# Editing a minibinder against a putative DNA gyrase inhibitory protein

A tryptophan on a helix is the landmark of this site on the target, a putative DNA gyrase inhibitory protein from Bacillota. Around it lie nonpolar side chains, polar amides and a loop proline. The binder is a helical miniprotein of 71 residues.

Target sequence: MELQFELLADQQLAYMRRIGAYGEENYELMDKFKNWAGKNQLLNEDAIIYGIARDNPQITAPENCRYDVGIVVGADFKVNELEIERIEGGRYLIFKIEHTAAAVQEFWNGVFRILQEKNQIFDENRLILERYAVKLVEKGYCEFCVPIK

Starting binder: DLLKEFLEAVEKKGFEYAVGFLSYRVGMAYLYGKLEGSKEEKKALREAIKAIEEKDEEKALKIAKDYLKSQ

The two are predicted to dock like this:
Amino acid sequence: MELQFELLADQQLAYMRRIGAYGEENYELMDKFKNWAGKNQLLNEDAIIYGIARDNPQITAPENCRYDVGIVVGADFKVNELEIERIEGGRYLIFKIEHTAAAVQEFWNGVFRILQEKNQIFDENRLILERYAVKLVEKGYCEFCVPIK
Amino acid sequence: DLLKEFLEAVEKKGFEYAVGFLSYRVGMAYLYGKLEGSKEEKKALREAIKAIEEKDEEKALKIAKDYLKSQ
Repeated sequence: MELQFELLADQQLAYMRRIGAYGEENYELMDKFKNWAGKNQLLNEDAIIYGIARDNPQITAPENCRYDVGIVVGADFKVNELEIERIEGGRYLIFKIEHTAAAVQEFWNGVFRILQEKNQIFDENRLILERYAVKLVEKGYCEFCVPIK
Repeated sequence: DLLKEFLEAVEKKGFEYAVGFLSYRVGMAYLYGKLEGSKEEKKALREAIKAIEEKDEEKALKIAKDYLKSQ
């Protein structure tokens, strides 16, 4: 696990949404989205895909939980199949991890302790971003972008 | 009751899935400052997570089961 502070710019996200309990269906949406993006020639070497759990499953009923999968696009992007939303930038702590279930588990087990050790405060008004930069994924890595105050 | 949900997930979908579920839910609870429960429950959660990190499936299951029996 490698840590980096990053100041993100606002980003435009073209995405698909699933509503329902978080689980295997979120991975199915990710696969569906990647296939769609590949067929539409959006997966160049600089492409960035985000996975976003929009809701806190401890407060939001499973049937109302929203999971988004999207790709970073330019301001002029238009496609009927996708919704468009701005991802708020700002200060993030970036957790670069192996693209494995075990590494994701390790991230969730340690994220709060690591923020405390780094004297950082989670910004609950912004989203935790699962970042899949094509260049990193090809090397077997992905990122969790945790918003900090 | 996260430890009960953990054991149910083990039963329904297997240990690896249940570990992911528990790790995610506990991590989210800590981030939002909403980890509820008794001192005993929080201790059992920490010990189960530690056993998971050590890759000790039997120990993780025993911790969760022993906690629930004590309730």

All structures here are computed rather than measured, as is every verdict on whether an edit strengthens, weakens or preserves binding. Each candidate is made from the parent, the best design so far, and edited residues always belong to the binder.

## Candidate 1: R25G

Arg25, on the binder's second helix, rests against target Pro57. For the R25G variant, the predicted strength of binding shrinks, and the parent stays.

Gly25 only grazes target Pro57 and Gln58. Elsewhere, binder Leu2 meets target Gln58, while binder Tyr24 reaches target Ala53 and hydrogen-bonds to the backbone of target Asp55. These gains apparently do not offset the lost side chain, and glycine's flexibility may also loosen the helix.

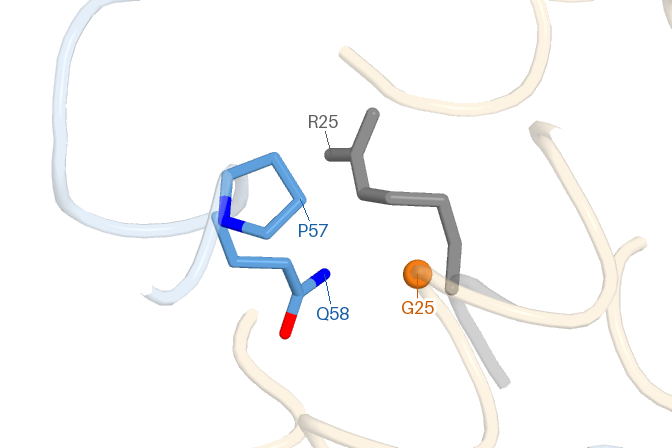
R25G beside target Pro57 and Gln58, with the old side chain in gray, the new residue in orange and target residues in blue. In every panel, a dashed line is a polar contact in that particular model; a bond that most other predictions lack is treated as absent in the text.

## Candidate 2: V19T+Y30L

On the second helix, Val19 lies against target Gln105, and Tyr30 against target Phe112. After V19T+Y30L, the predicted affinity for the target is higher, so this becomes the parent.

Thr19, similar to valine in shape but carrying a hydroxyl, hydrogen-bonds to target Gln105. Leu30 keeps the contact with target Phe112 using a smaller side chain. Either edit could account for the gain.

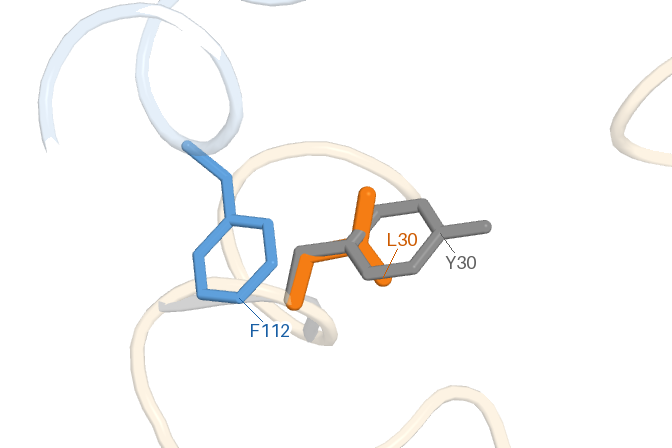
Y30L beside target Phe112.

## Candidate 3: A29Y+L31K

Ala29 lightly brushes target Gln58, while Leu31, also on the second helix, nestles among target Val111, Phe112 and Phe122. Honestly, the A29Y+L31K mutant looks like a large step backward in the prediction, and it is dropped.

The binder cannot be placed reliably, so there are no new contacts to read. Burying lysine's charge among nonpolar groups is a plausible cost, but the bulky tyrosine could also interfere.

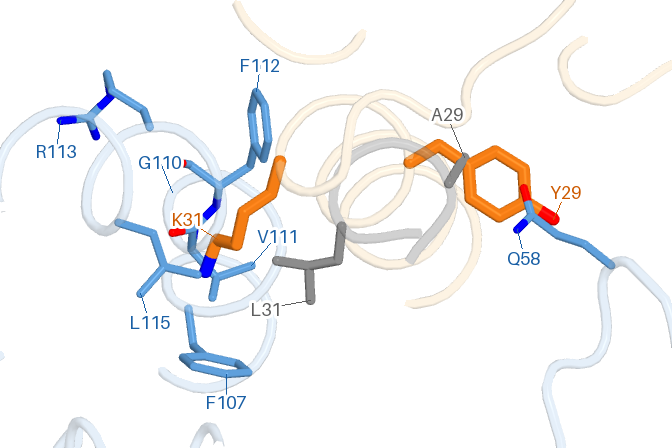
A29Y+L31K laid onto the parent's pose, near target residues including Gln58, Val111 and Phe112.

## Candidate 4: L31Y

Here Leu31 changes alone, within the cluster of target Val111, Phe112 and Phe122. All told, the L31Y variant is predicted to bind the target far more weakly, and leucine stays.

No dependable bound arrangement emerges. An edit at this position is therefore enough to upset the modelled complex, perhaps because the pocket cannot accommodate tyrosine's ring or satisfy its hydroxyl.

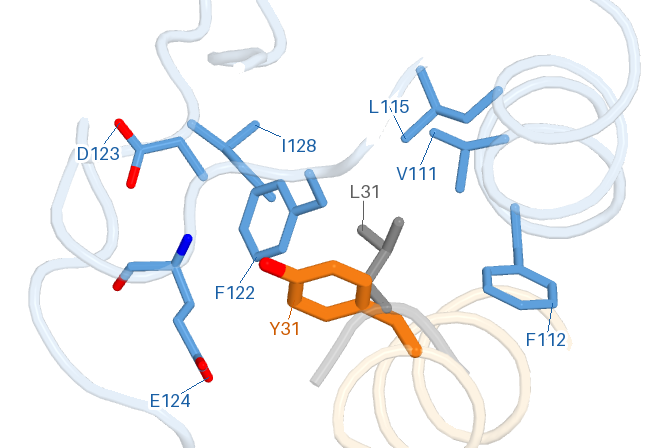
L31Y laid onto the parent's pose, near target residues including Val111, Phe112 and Phe122.

## Candidate 5: E36P

Glu36 sits in a binder loop and has no lasting contact with the target. For the E36P variant, the computed strength of binding grows, and the edit is carried forward.

Pro36 merely skims target Gln58, which hardly explains the gain. Proline restricts the backbone, so it may steady the loop following the second helix.

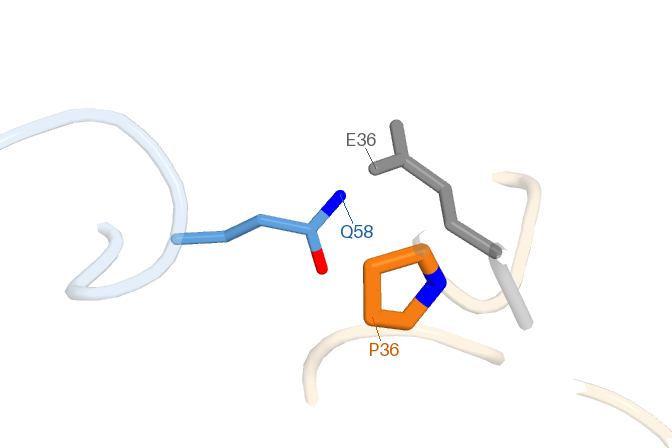
E36P beside target Gln58.

## Candidate 6: Y24H+E53S

Tyr24, on the second helix, lies against target Tyr22, Pro57 and Trp108, the landmark tryptophan. Glu53, on the third helix, just reaches target Asn109 and Arg113. After Y24H+E53S, the predicted affinity is about the same, and the parent is kept.

His24 retains only target Trp108, Ser53 grazes target Asn109, and binder Thr19 regains a hydrogen bond to target Gln105 that has faded in the parent. Tyrosine's wider reach seems dispensable, although opposing effects could be cancelling.

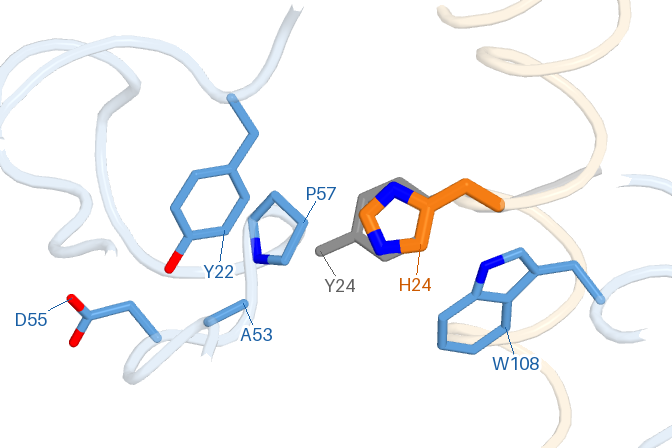
Y24H among target residues including Tyr22, Pro57 and Trp108.

## Candidate 7: Y24I

Tyr24 now changes alone, trading the ring that spans target Tyr22, Pro57 and Trp108 for a branched aliphatic chain. Honestly, the Y24I mutant looks like a wash in the prediction, and it is not adopted.

Ile24 still meets target Trp108. Binder Met28 picks up target Pro57, binder Glu53 settles against target Asn109, and binder Thr19 hydrogen-bonds to target Gln105. These adjustments may compensate for the missing ring.

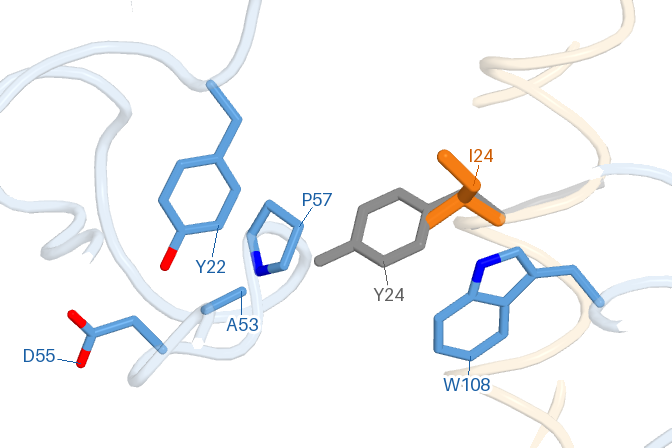
Y24I among target residues including Tyr22, Pro57 and Trp108.

## Candidate 8: R25I+Y32I

Arg25 leans on target Pro57, and Tyr32, further along the same helix, contacts target Asn56, Phe122 and Glu124. All told, the R25I+Y32I variant is expected to bind more weakly, so the parent stands.

Ile25 contacts target Pro57 and Gln58, but Ile32 keeps only target Phe122. The shorter reach at position 32 is a reasonable suspect, though the edits are not separated, and both add beta-branched residues, which helices tend to accommodate less easily.

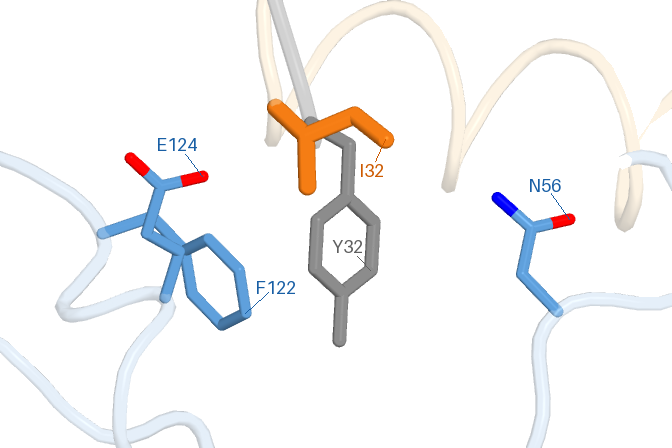
Y32I beside target Asn56, Phe122 and Glu124.

## Candidate 9: K13F+Y24S

Lys13, on the first helix, is in faint contact with target Glu24, while binder Tyr24 covers target Tyr22, Pro57 and Trp108. For the K13F+Y24S variant, the modelled strength of binding shrinks, and neither edit is kept.

Phe13 stays at the fringe of target Glu24, and Ser24 retains target Trp108. Binder Thr19, Met28 and Glu53 gain the same contacts as with Y24I. Serine may bury too little surface, or removing a positive charge near the target's glutamate may be costly.

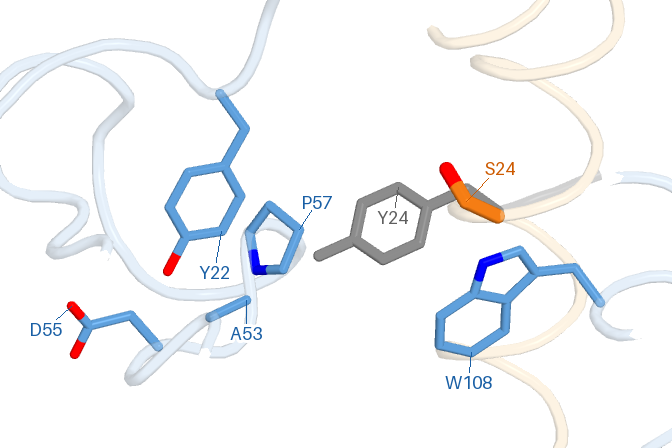
Y24S among target residues including Tyr22, Pro57 and Trp108.

## Candidate 10: T19V+S23L

In the parent, Thr19 only brushes target Gln105. Ser23, a helical turn away, lies against that glutamine and hydrogen-bonds to target Asn109. After T19V+S23L, the computed affinity is higher, and this is the new parent.

The restored Val19 remains marginal, whereas Leu23 fits against target Gln105 and Asn109. Hydrogen bonds appear from the backbone of binder Glu16 to target Gln105, and from binder Glu53 to target Asn109. Polar side chains offer packing surface too, and leucine may cover it while neighbours satisfy the amides, although its share of the gain is not isolated.

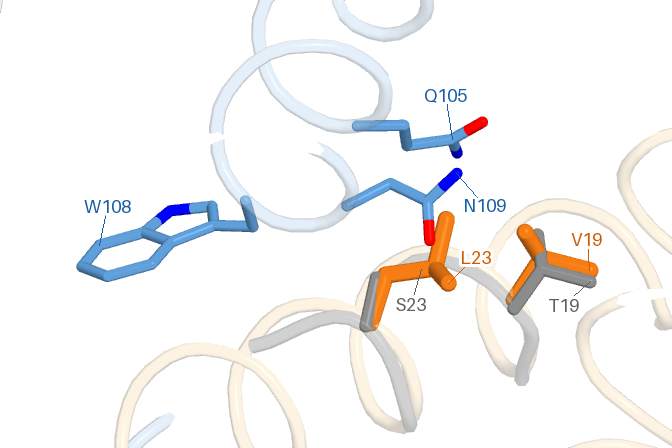
T19V+S23L beside target Gln105, Trp108 and Asn109.

## Candidate 11: L30Y+Y32K

Leu30 rests on target Phe112, and Tyr32 spans target Asn56, Phe122 and Glu124. Honestly, the L30Y+Y32K mutant looks like a major step backward in predicted binding, and it is set aside.

Tyr30 still meets target Phe112, but Lys32 holds only target Phe122 and forms no salt bridge with target Glu124. The parent's salt bridge between binder Lys13 and target Glu24 also disappears. Losing the ring at position 32 may matter, as may undoing Y30L.

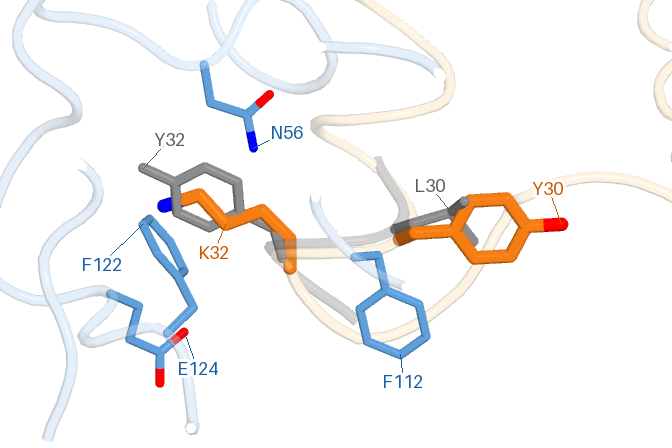
L30Y+Y32K beside target Asn56, Phe112, Phe122 and Glu124.

## Candidate 12: E16S

Glu16, early in the second helix, hydrogen-bonds through its backbone to target Gln105. All told, the E16S variant is predicted to bind about as well as the parent, which stays.

Ser16 makes the same bond. Because the binder contributes main-chain atoms here, the side chain probably matters little.

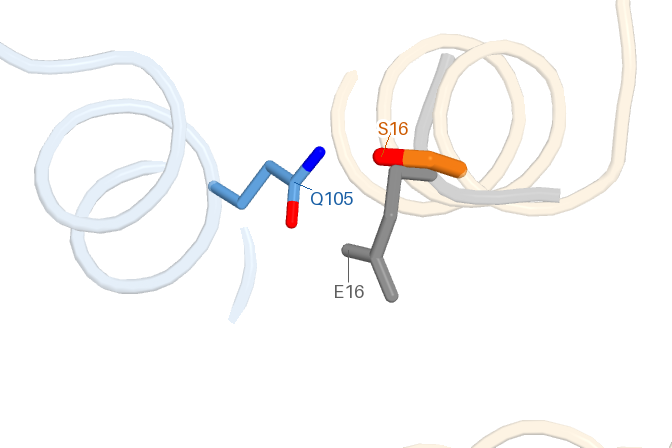
E16S beside target Gln105.

## Candidate 13: L30R

Leu30, which lies against target Phe112, is exchanged for a long, charged residue. For the L30R variant, the predicted strength of binding persists, and the parent is unchanged.

Arg30 also rests on target Phe112. The position is probably exposed enough for arginine's hydrocarbon stem to meet the ring while its charge stays in water.

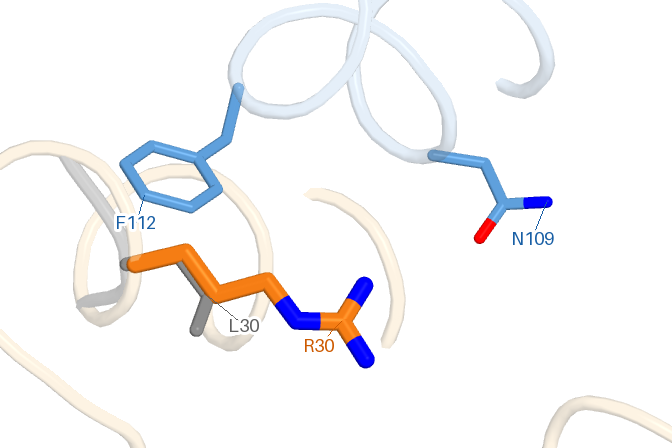
L30R beside target Asn109 and Phe112.

## Candidate 14: L31F

Leu31, amid target Val111, Phe112 and Phe122, becomes a nonpolar aromatic residue. After L31F, the expected affinity is far lower, and the edit is discarded.

The binder has no convincing placement on the target. Phenylalanine lacks tyrosine's hydroxyl yet also fares badly, which suggests that size and shape limit this pocket even when the side chain is hydrophobic.

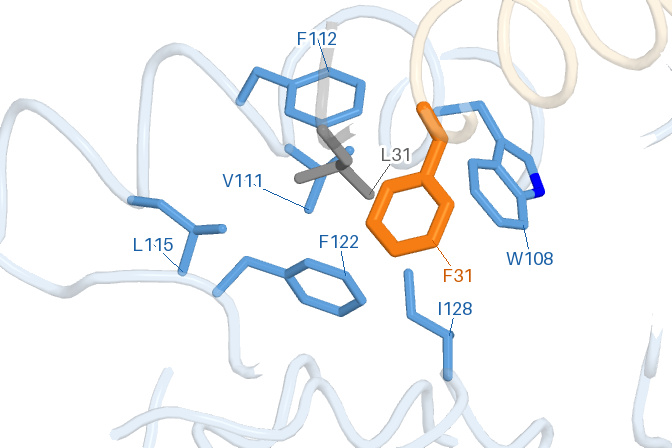
L31F laid onto the parent's pose, near target residues including Val111, Phe112 and Phe122.

## Candidate 15: Y17I

Tyr17, on the second helix, skims target Gly23 and Glu24. Honestly, the Y17I mutant looks like a wash as modelled, so tyrosine remains.

Ile17 keeps a glancing contact with target Glu24. A residue this peripheral probably has little to lose.

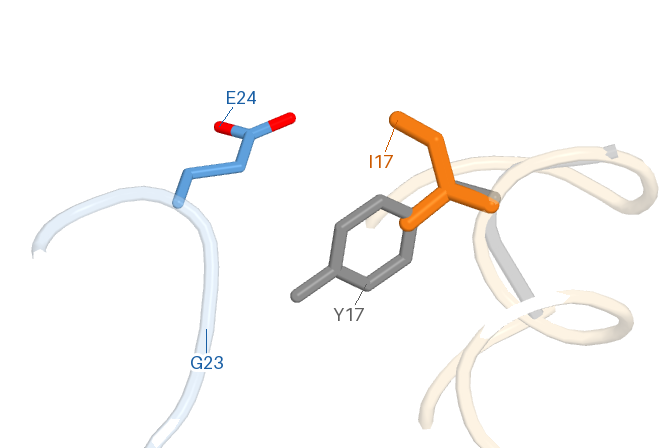
Y17I beside target Gly23 and Glu24.

## Candidate 16: R25W+G27I

Arg25 contacts target Pro57, and Gly27, in the same helix, just meets target Trp108. All told, the R25W+G27I variant is predicted to bind far more weakly, and the parent holds.

The modelled complex is too uncertain to assign contacts. Both edits add bulk, and glycine may be what lets the helix approach the target closely, but the new tryptophan could also be responsible.

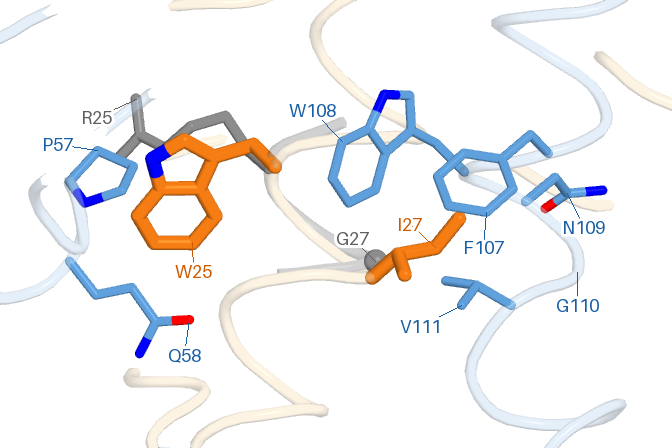
R25W+G27I laid onto the parent's pose, near target residues including Pro57, Gln58 and Trp108.

## Candidate 17: Y24F+L31P

Tyr24 adjoins target Tyr22, Pro57 and Trp108, while Leu31 sits among target Val111, Phe112 and Phe122. For the Y24F+L31P variant, the computed strength of binding shrinks sharply, and neither edit is kept.

No trustworthy binding geometry results. Proline is the likelier cause, since it disrupts helices and position 24 tolerates larger changes than the loss of a hydroxyl, but neither edit is tested alone.

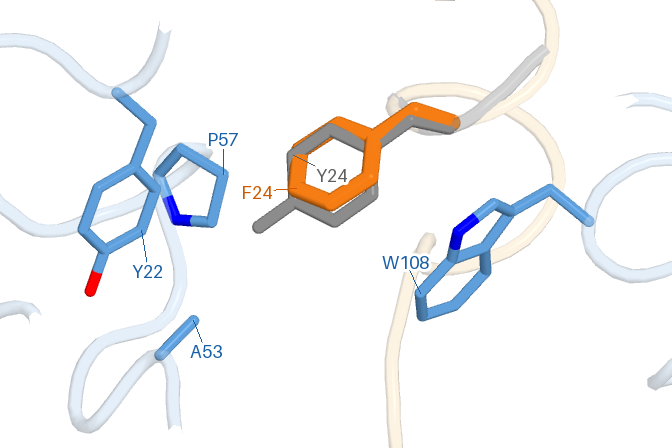
Y24F, with the variant laid onto the parent's pose, near target Tyr22, Ala53, Pro57 and Trp108.

## The final design and what the target wants

The best design is candidate 10, which carries S23L+Y30L+E36P relative to the start, with position 19 back at valine. It is predicted to bind far better than the starting design, and its interface is modelled with confidence.

Final binder: DLLKEFLEAVEKKGFEYAVGFLLYRVGMALLYGKLPGSKEEKKALREAIKAIEEKDEEKALKIAKDYLKSQ

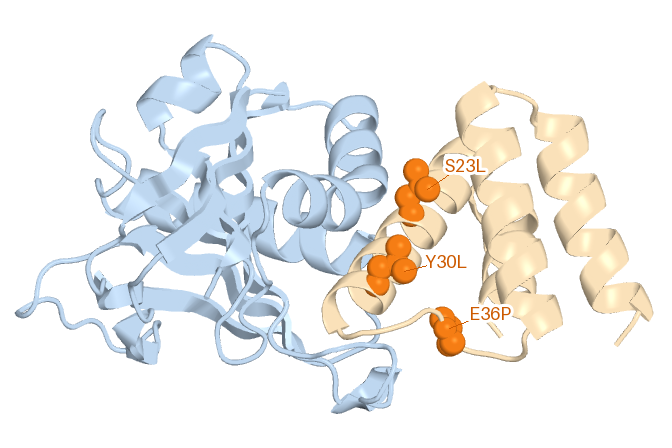
The whole final complex, with the target in pale blue, the binder in pale orange and side chains that differ from the start as orange spheres.

The predictions favor a binder whose second helix carries the interface, with leucine at position 31 among target Val111, Phe112 and Phe122. Alongside it, they favor keeping Tyr32 across target Asn56, Phe122 and Glu124, although its replacements come only in paired edits, and Arg25 against target Pro57. Binder Met28 and position 24 cover target Trp108, with tyrosine, isoleucine and apparently histidine all serving at 24. At position 30, leucine or arginine suits target Phe112.

The favored design also has Leu23 against target Gln105 and Asn109, and proline in the loop at position 36. Its polar links run from binder Lys13, the Glu16 backbone and Glu53 to target Glu24, Gln105 and Asn109, respectively. Binder positions 16 and 17 tolerate the edits tried.

The predictions argue most directly against aromatic rings at binder position 31 and glycine at 25. With less certainty, because the edits come in pairs, they also disfavor lysine or proline at 31, isoleucine or lysine at 32, added bulk at 25 and 27 together, and serine at 24 combined with the loss of Lys13.